Our target is LptC, the periplasmic protein of the LPS export ABC transporter, from Betaproteobacteria.

Here is its sequence: MKKLVWLAALVVLFYGHSRWMLSESRVLPWIEKHEQAVFEQKEGVCNHFTWDTKVSVRANHAKGEWQLDGDKAYMCDYIRAANATVRLLKPQIHTDTELVSLQRSGFPWMSAEVKVQQTTRFELPGRPTLTETGETTYVLRRTVKGMQIAEMTTRSEGNFPR

And here is the starting antibody Fv, numbered sequentially along each chain: VH: QITLKESGPTLVKPTQTLTLTCTFSGFSPDNPYIIDSWIRQPPGKALEWLASIYRDIFEVYNPSLKSRLTVTKDTSKNQVVLTMTNMDPVDTATYYCARFDAGDLKYWGQGTLVTVSS VL: DIQMTQSPSSLSTSVGDRVTITCRASQDINKYVAWYQQKPGKAPKLLIYDATSLASGVASRFSGSGSGTDFTFTISSLQPEDVATYFCQQYYSASLTFGQGTKLEIK

Here is the predicted structure of the unmutated complex.
Amino acid sequence: MKKLVWLAALVVLFYGHSRWMLSESRVLPWIEKHEQAVFEQKEGVCNHFTWDTKVSVRANHAKGEWQLDGDKAYMCDYIRAANATVRLLKPQIHTDTELVSLQRSGFPWMSAEVKVQQTTRFELPGRPTLTETGETTYVLRRTVKGMQIAEMTTRSEGNFPR
Amino acid sequence: QITLKESGPTLVKPTQTLTLTCTFSGFSPDNPYIIDSWIRQPPGKALEWLASIYRDIFEVYNPSLKSRLTVTKDTSKNQVVLTMTNMDPVDTATYYCARFDAGDLKYWGQGTLVTVSS
Amino acid sequence: DIQMTQSPSSLSTSVGDRVTITCRASQDINKYVAWYQQKPGKAPKLLIYDATSLASGVASRFSGSGSGTDFTFTISSLQPEDVATYFCQQYYSASLTFGQGTKLEIK
């Protein structure tokens, strides 16, 4: 009886901690920091993805829809190419991220499905501002490596050429 | 597997316009961050960067040659085209196209020698 | 424009010797330097990228070091097939620039 009460208390504390680690106050800053790290060429950004990550991007630009489906390796190659472009062109990048929904699930290792609305502007001197607006759904998972992206789905539109 | 090939005239008269085409094969067309560059090398001299194109929206040119250069890209044909106006004998060089892979110029064409003489 | 000053302009040494070539950038370029080998009539071949990383398929006797403004390329034990011109290139900025090259010969 006493051991069952202590076991139940430990389970509740673990669940509470796991739920807090996937709260809006933790998740939204983590996403913003991740996105900033992608553009600021931070080392270890690729470790933000689980080994079995699935990525889906659907972007509607002036020349039609651009589509990407990939895994962690493809996403990491894509990030390296994007980092090179940002380093070379040195655009001013402004991202506004707003939470649309957060749904936590799973026990005791909770996952979170996080939907954000984002507007990103890319500004270069003497060039028109390039703007992309869209919605990204992240599936975040707590792992031994910390918070990681297990799934990322983006639907966006903007004035980017293909 | 992956190849770049320069094509165009090998002999050009002074004042004429040079047009060179680079054809890419074996690359995925889906990467929006591909950077394609033109570089030349006069015989026995250092390499000189001419121009780069970031997809088909951002062109960057060597400032000393900017008024003479135009670079364009046709992704449907996997081609990048360099145009250089008012050619002079000092522009005699081997012209290379190259492509960035993760921030360095890993892929180079074989080069084409363009001689400018009357 | 970022100037890449390479030294020496030529070098003659013996098989098995250690070869050292340096590049100095006119400003801090972090790690964004590449080293190339070019044999007569051929396109450049990438050997080292990001100052220290060995390109795929390149022999381990080639190495690079440095950061910021001062960069060094080393061949630990010169082989006959290493006779070529070597040059550095910065890709910190979109205005790519190259060192003038070091012609490497065997005595």

Every structure and every effect on binding you'll meet is a model's prediction, with nothing measured.

## VH P32F

We begin in CDR-H1, where VH P32 rests against the target's W66 and Y78. Suppose it becomes phenylalanine. The variant ranks about level with the start, which remains our baseline. The new ring only grazes target Y78 and leaves W66, so its extra size brings no extra packing.

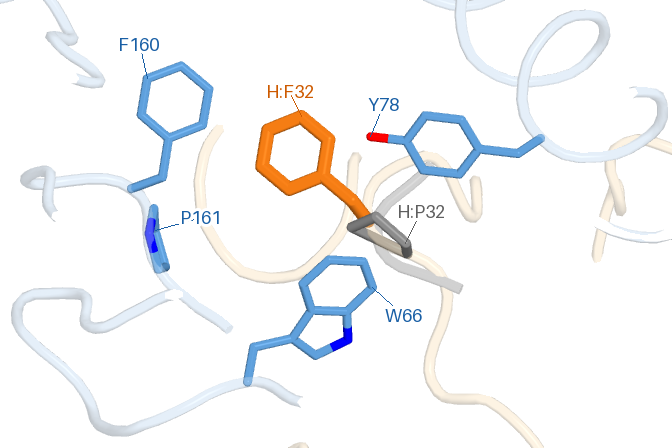
VH P32F near target W66 and Y78, with the old side chain in gray, the new one in orange and target residues in blue. Each close-up shows one of several predicted models, with close polar atoms joined by dashes; the text counts only contacts that most of the models share.

## VH I57Y and F58Y

Now two neighbors in CDR-H2 become tyrosines. VH I57 touches target P161, while VH F58 lies against target L89, L124, R127 and L130. This variant is predicted to bind more tightly and becomes the baseline.

VH Y57 spreads across target F122, L124, R127, L130 and P161, with a backbone hydrogen bond to R127 and another bond to the backbone of P128. VH Y58 keeps its predecessor's partners except L130, and VL K31 gains a salt bridge to target E43. Position 57 looks like the main contributor, though this pair alone can't establish that.

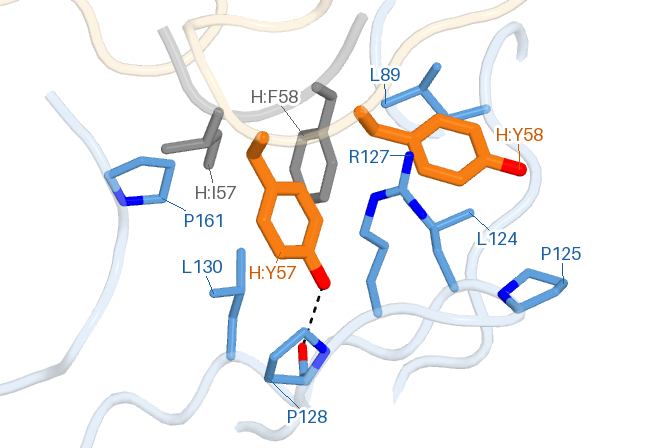
VH I57Y and F58Y among target L89, L124, R127, P128, L130 and P161.

## VH Y33F

In CDR-H1, VH Y33 sits on a helical patch formed by target Y78, A81, A82 and T85. What if phenylalanine replaces it? Predicted binding hardly moves, and we keep the tyrosine. Phenylalanine touches the same residues, which suggests the ring does the work here.

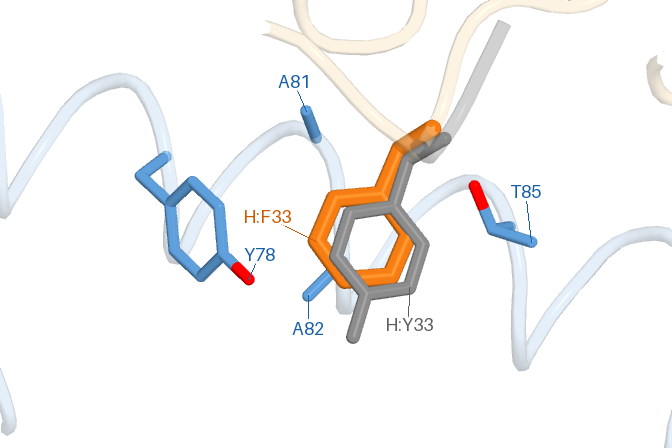
VH Y33F beside target Y78, A81, A82 and T85.

## VH G103F

VH G103, in CDR-H3, lightly brushes target R80, A81, A84 and R87. With phenylalanine in its place, the variant ranks lower, so glycine stays. The ring merely skims target R80, and the bridge from VL K31 to target E43 disappears. Perhaps there is too little room beside this helix, and the bulk shifts the binder.

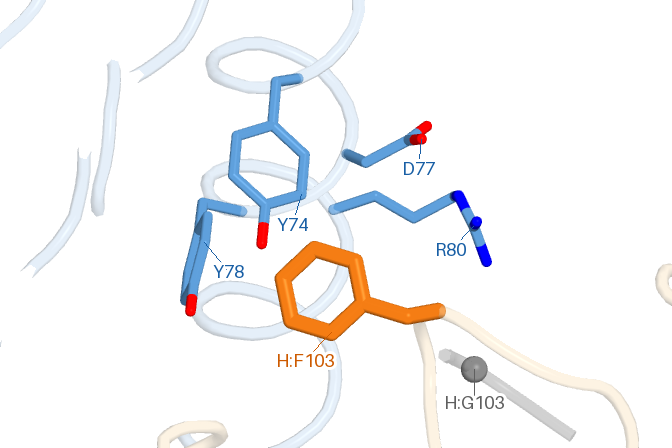
VH G103F near target D77, Y78 and R80, with the old binder overlaid on the new pose.

## VH D56S

Back in CDR-H2, serine replaces VH D56, which in the baseline makes only glancing contact with the target's terminal P161 and R162. By the model, this variant is more likely to bind, and we carry it forward.

VH S56 hydrogen-bonds to the backbone of target R162, including a bond from its own backbone. VH P29 also gains a backbone bond to that arginine. A small, neutral side chain plausibly lets the loop settle closer to the target's tail.

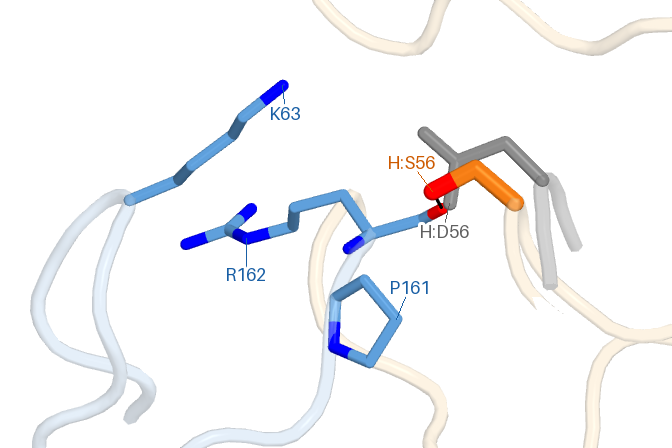
VH D56S with target K63, P161 and R162.

## VH D30N

VH D30, in CDR-H1, forms a salt bridge with target R162 and meets target W66 through packing and a backbone hydrogen bond. Asparagine has a similar shape without the charge. The variant is expected to be a far weaker binder, and the baseline stands.

VH N30 scarcely reaches target W66 and Q67. The salt bridge is gone, as are the bonds from VH P29 and S56 to target R162. We can infer that the charge helps hold the tail where those other residues can reach it.

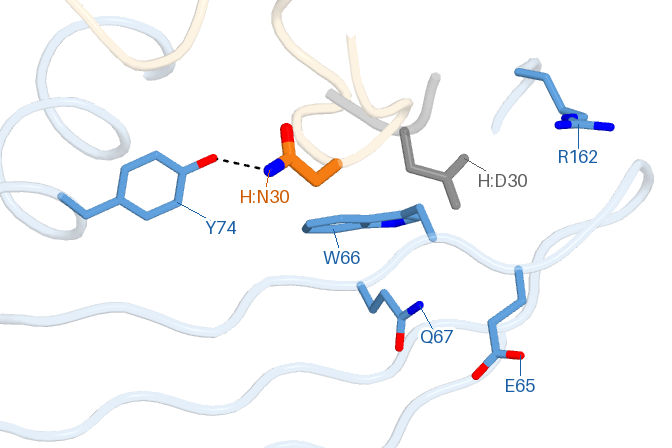
VH D30N with target W66, Q67 and R162.

## VH Y57R and F100V

Here arginine replaces VH Y57, which covers the target patch around F122, L124, L130 and P161. Valine also replaces VH F100, a CDR-H3 residue touching target L88. Together they are predicted to bind more weakly, and neither is kept.

VH R57 retains only the backbone bond to target R127, and VH V100 just brushes target A84. Both sites lose aromatic packing, so either could be responsible.

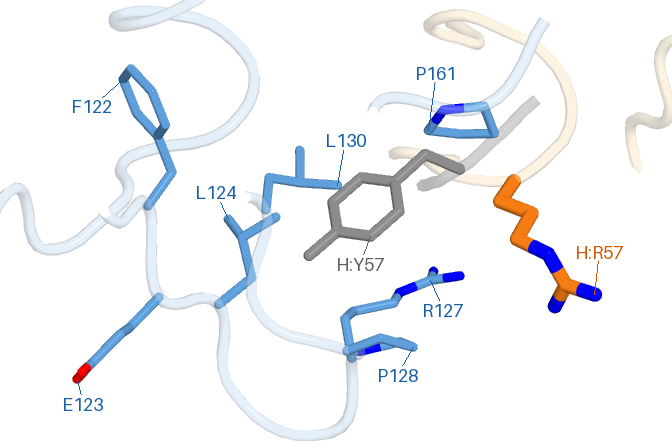
VH Y57R among target F122, L124, R127, L130 and P161.

## VH Y58L and VL D50E

VH Y58, lying against target L89, L124 and R127, becomes leucine. Meanwhile VL D50 in CDR-L2, salt-bridged to target R80, becomes glutamate. This variant ranks below the baseline, so we set both replacements aside.

The leucine no longer reaches target L89, and the glutamate finds no stable partner despite keeping the charge. Side-chain shape may matter at both sites, but we can't separate their effects.

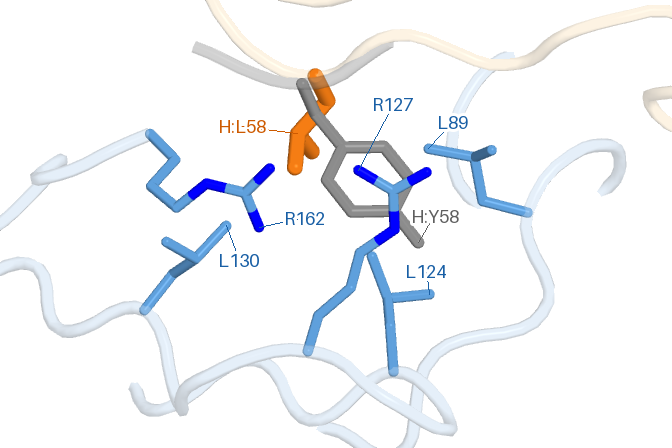
VH Y58L near target L89, L124 and R127, with the old binder overlaid on the new pose.

## VH A102G

In CDR-H3, VH A102 makes a backbone hydrogen bond to target R80. Take away its methyl group, leaving glycine, and the model finds binding about as likely as before. The bond survives, presumably because it needs no side chain. The baseline keeps alanine.

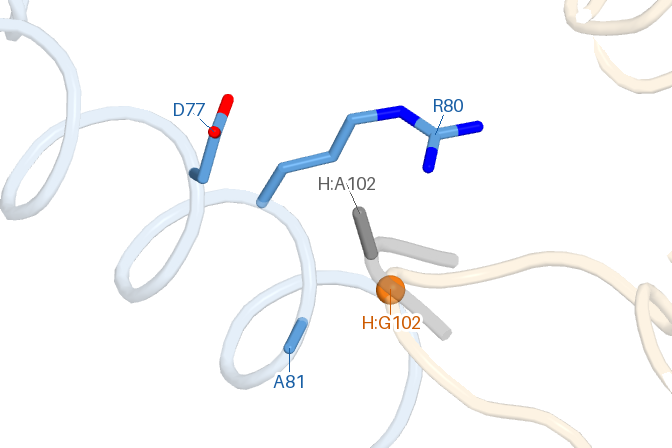
VH A102G beside target D77, R80 and A81.

## VH Y58N

Let's return to VH Y58 and its target partners L89, L124 and R127, this time with asparagine as the sole replacement. The variant is predicted to bind far more weakly, so tyrosine stays.

VH N58 hydrogen-bonds to target R127, but the packing vanishes, along with hydrogen bonds from VH P29, D30 and R55. A small polar group apparently can't stand in for a ring against these leucines.

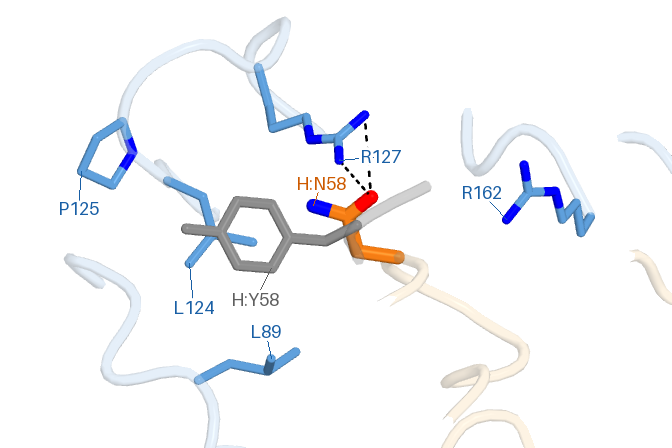
VH Y58N with target L89, L124 and R127.

## VH Y57I

Next, VH Y57, with its broad packing and its bonds to target R127 and P128, goes back to the starting isoleucine. The variant ranks lower and is dropped.

VH I57 touches just target L130 and P161 and makes neither hydrogen bond. Since VH Y58 is still present, this supports the idea that tyrosine 57 contributed to the earlier paired gain.

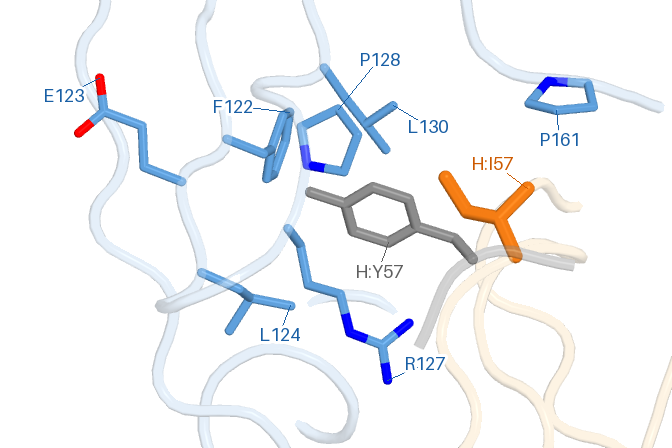
VH Y57I among target F122, L124, R127, P128, L130 and P161.

## VH Y57L

How about leucine for the same VH Y57, on the patch spanning target F122, L124, L130 and P161? This is expected to be a weaker binder, leaving the baseline unchanged.

Leucine keeps the backbone bond to target R127, but its packing shrinks to L130 and P161. Like arginine and isoleucine, it misses target F122, L124 and the P128 backbone. Tyrosine's broad ring and hydroxyl seem to suit this site best.

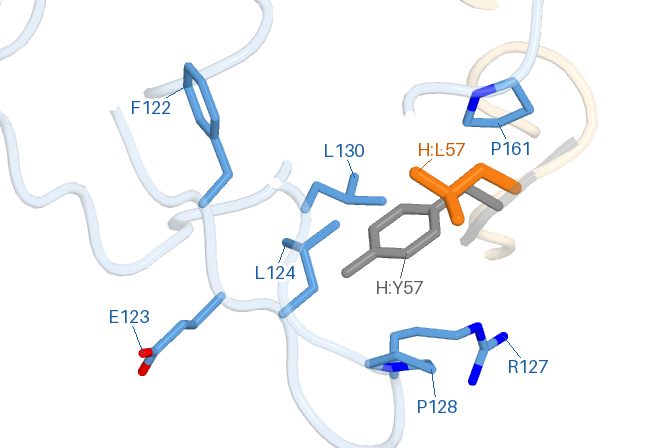
VH Y57L among target F122, L124, R127, P128, L130 and P161.

## VL Y91D

Over in CDR-L3, VL Y91 makes a backbone hydrogen bond to target R87, and the replacement is aspartate. The variant is predicted to bind more tightly and becomes our baseline.

VL D91 keeps that bond and adds a salt bridge to the same arginine. This charge pairing probably outweighs the contacts lost elsewhere, including the bridge from VL D50 to target R80.

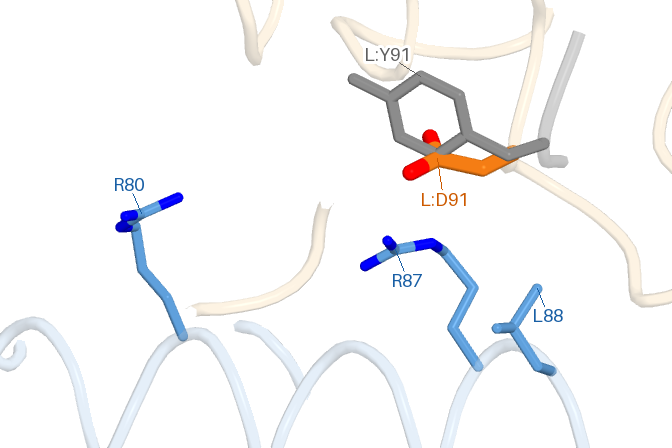
VL Y91D beside target R80, R87 and L88.

## VH Y33F on the new baseline

VH Y33 still rests on target Y78, A81, A82 and T85, and again becomes phenylalanine. The ranking is essentially unchanged, so tyrosine remains. The same packing persists, suggesting the hydroxyl is dispensable in this setting too.

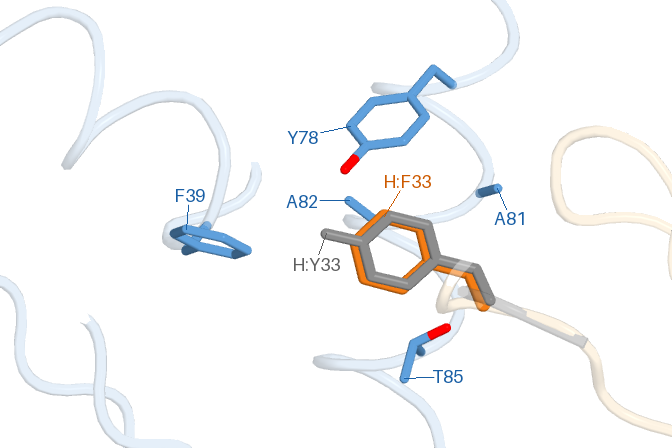
VH Y33F with target F39, Y78, A81, A82 and T85.

## What this target wants

Our best design carries VH D56S, I57Y and F58Y with VL Y91D. It ranks far above the start, although the model is only moderately confident of its interface.

Here is its sequence: VH: QITLKESGPTLVKPTQTLTLTCTFSGFSPDNPYIIDSWIRQPPGKALEWLASIYRSYYEVYNPSLKSRLTVTKDTSKNQVVLTMTNMDPVDTATYYCARFDAGDLKYWGQGTLVTVSS VL: DIQMTQSPSSLSTSVGDRVTITCRASQDINKYVAWYQQKPGKAPKLLIYDATSLASGVASRFSGSGSGTDFTFTISSLQPEDVATYFCQQDYSASLTFGQGTKLEIK

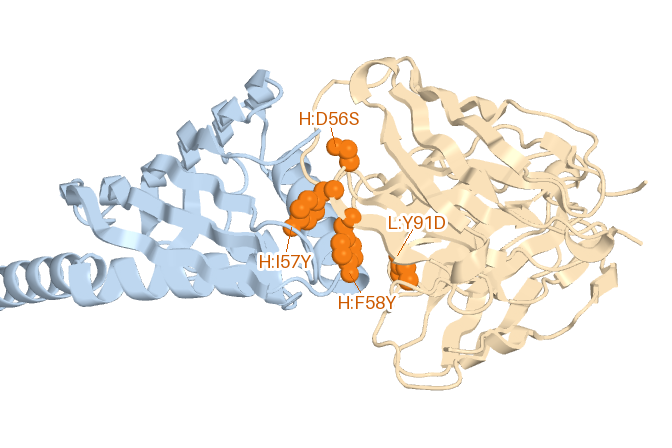
The whole final complex, with the target in pale blue, the binder in pale orange and side chains that differ from the start as orange spheres.

So what do the predictions favor? First, aromatic rings in CDR-H2: tyrosine at VH 57 for the patch around target F122, L124 and P161, and a ring at VH 58 against target L89, L124 and R127. Whether tyrosine beats phenylalanine at 58 remains untested in isolation. At VH 33, either ring serves against the target helix.

They also favor acids facing the target's arginines, with VH D30 at R162 and VL D91 at R87. Placement matters, though: at VH 56, a neutral serine that bonds to the target's backbone is preferred to aspartate.

VH 32 and 102 tolerate the replacements tried, without gain. What you'd avoid, by the model, is bulk at VH 103, losing the charge at VH 30, or trading the rings at VH 57 and 58 for aliphatic or small polar side chains.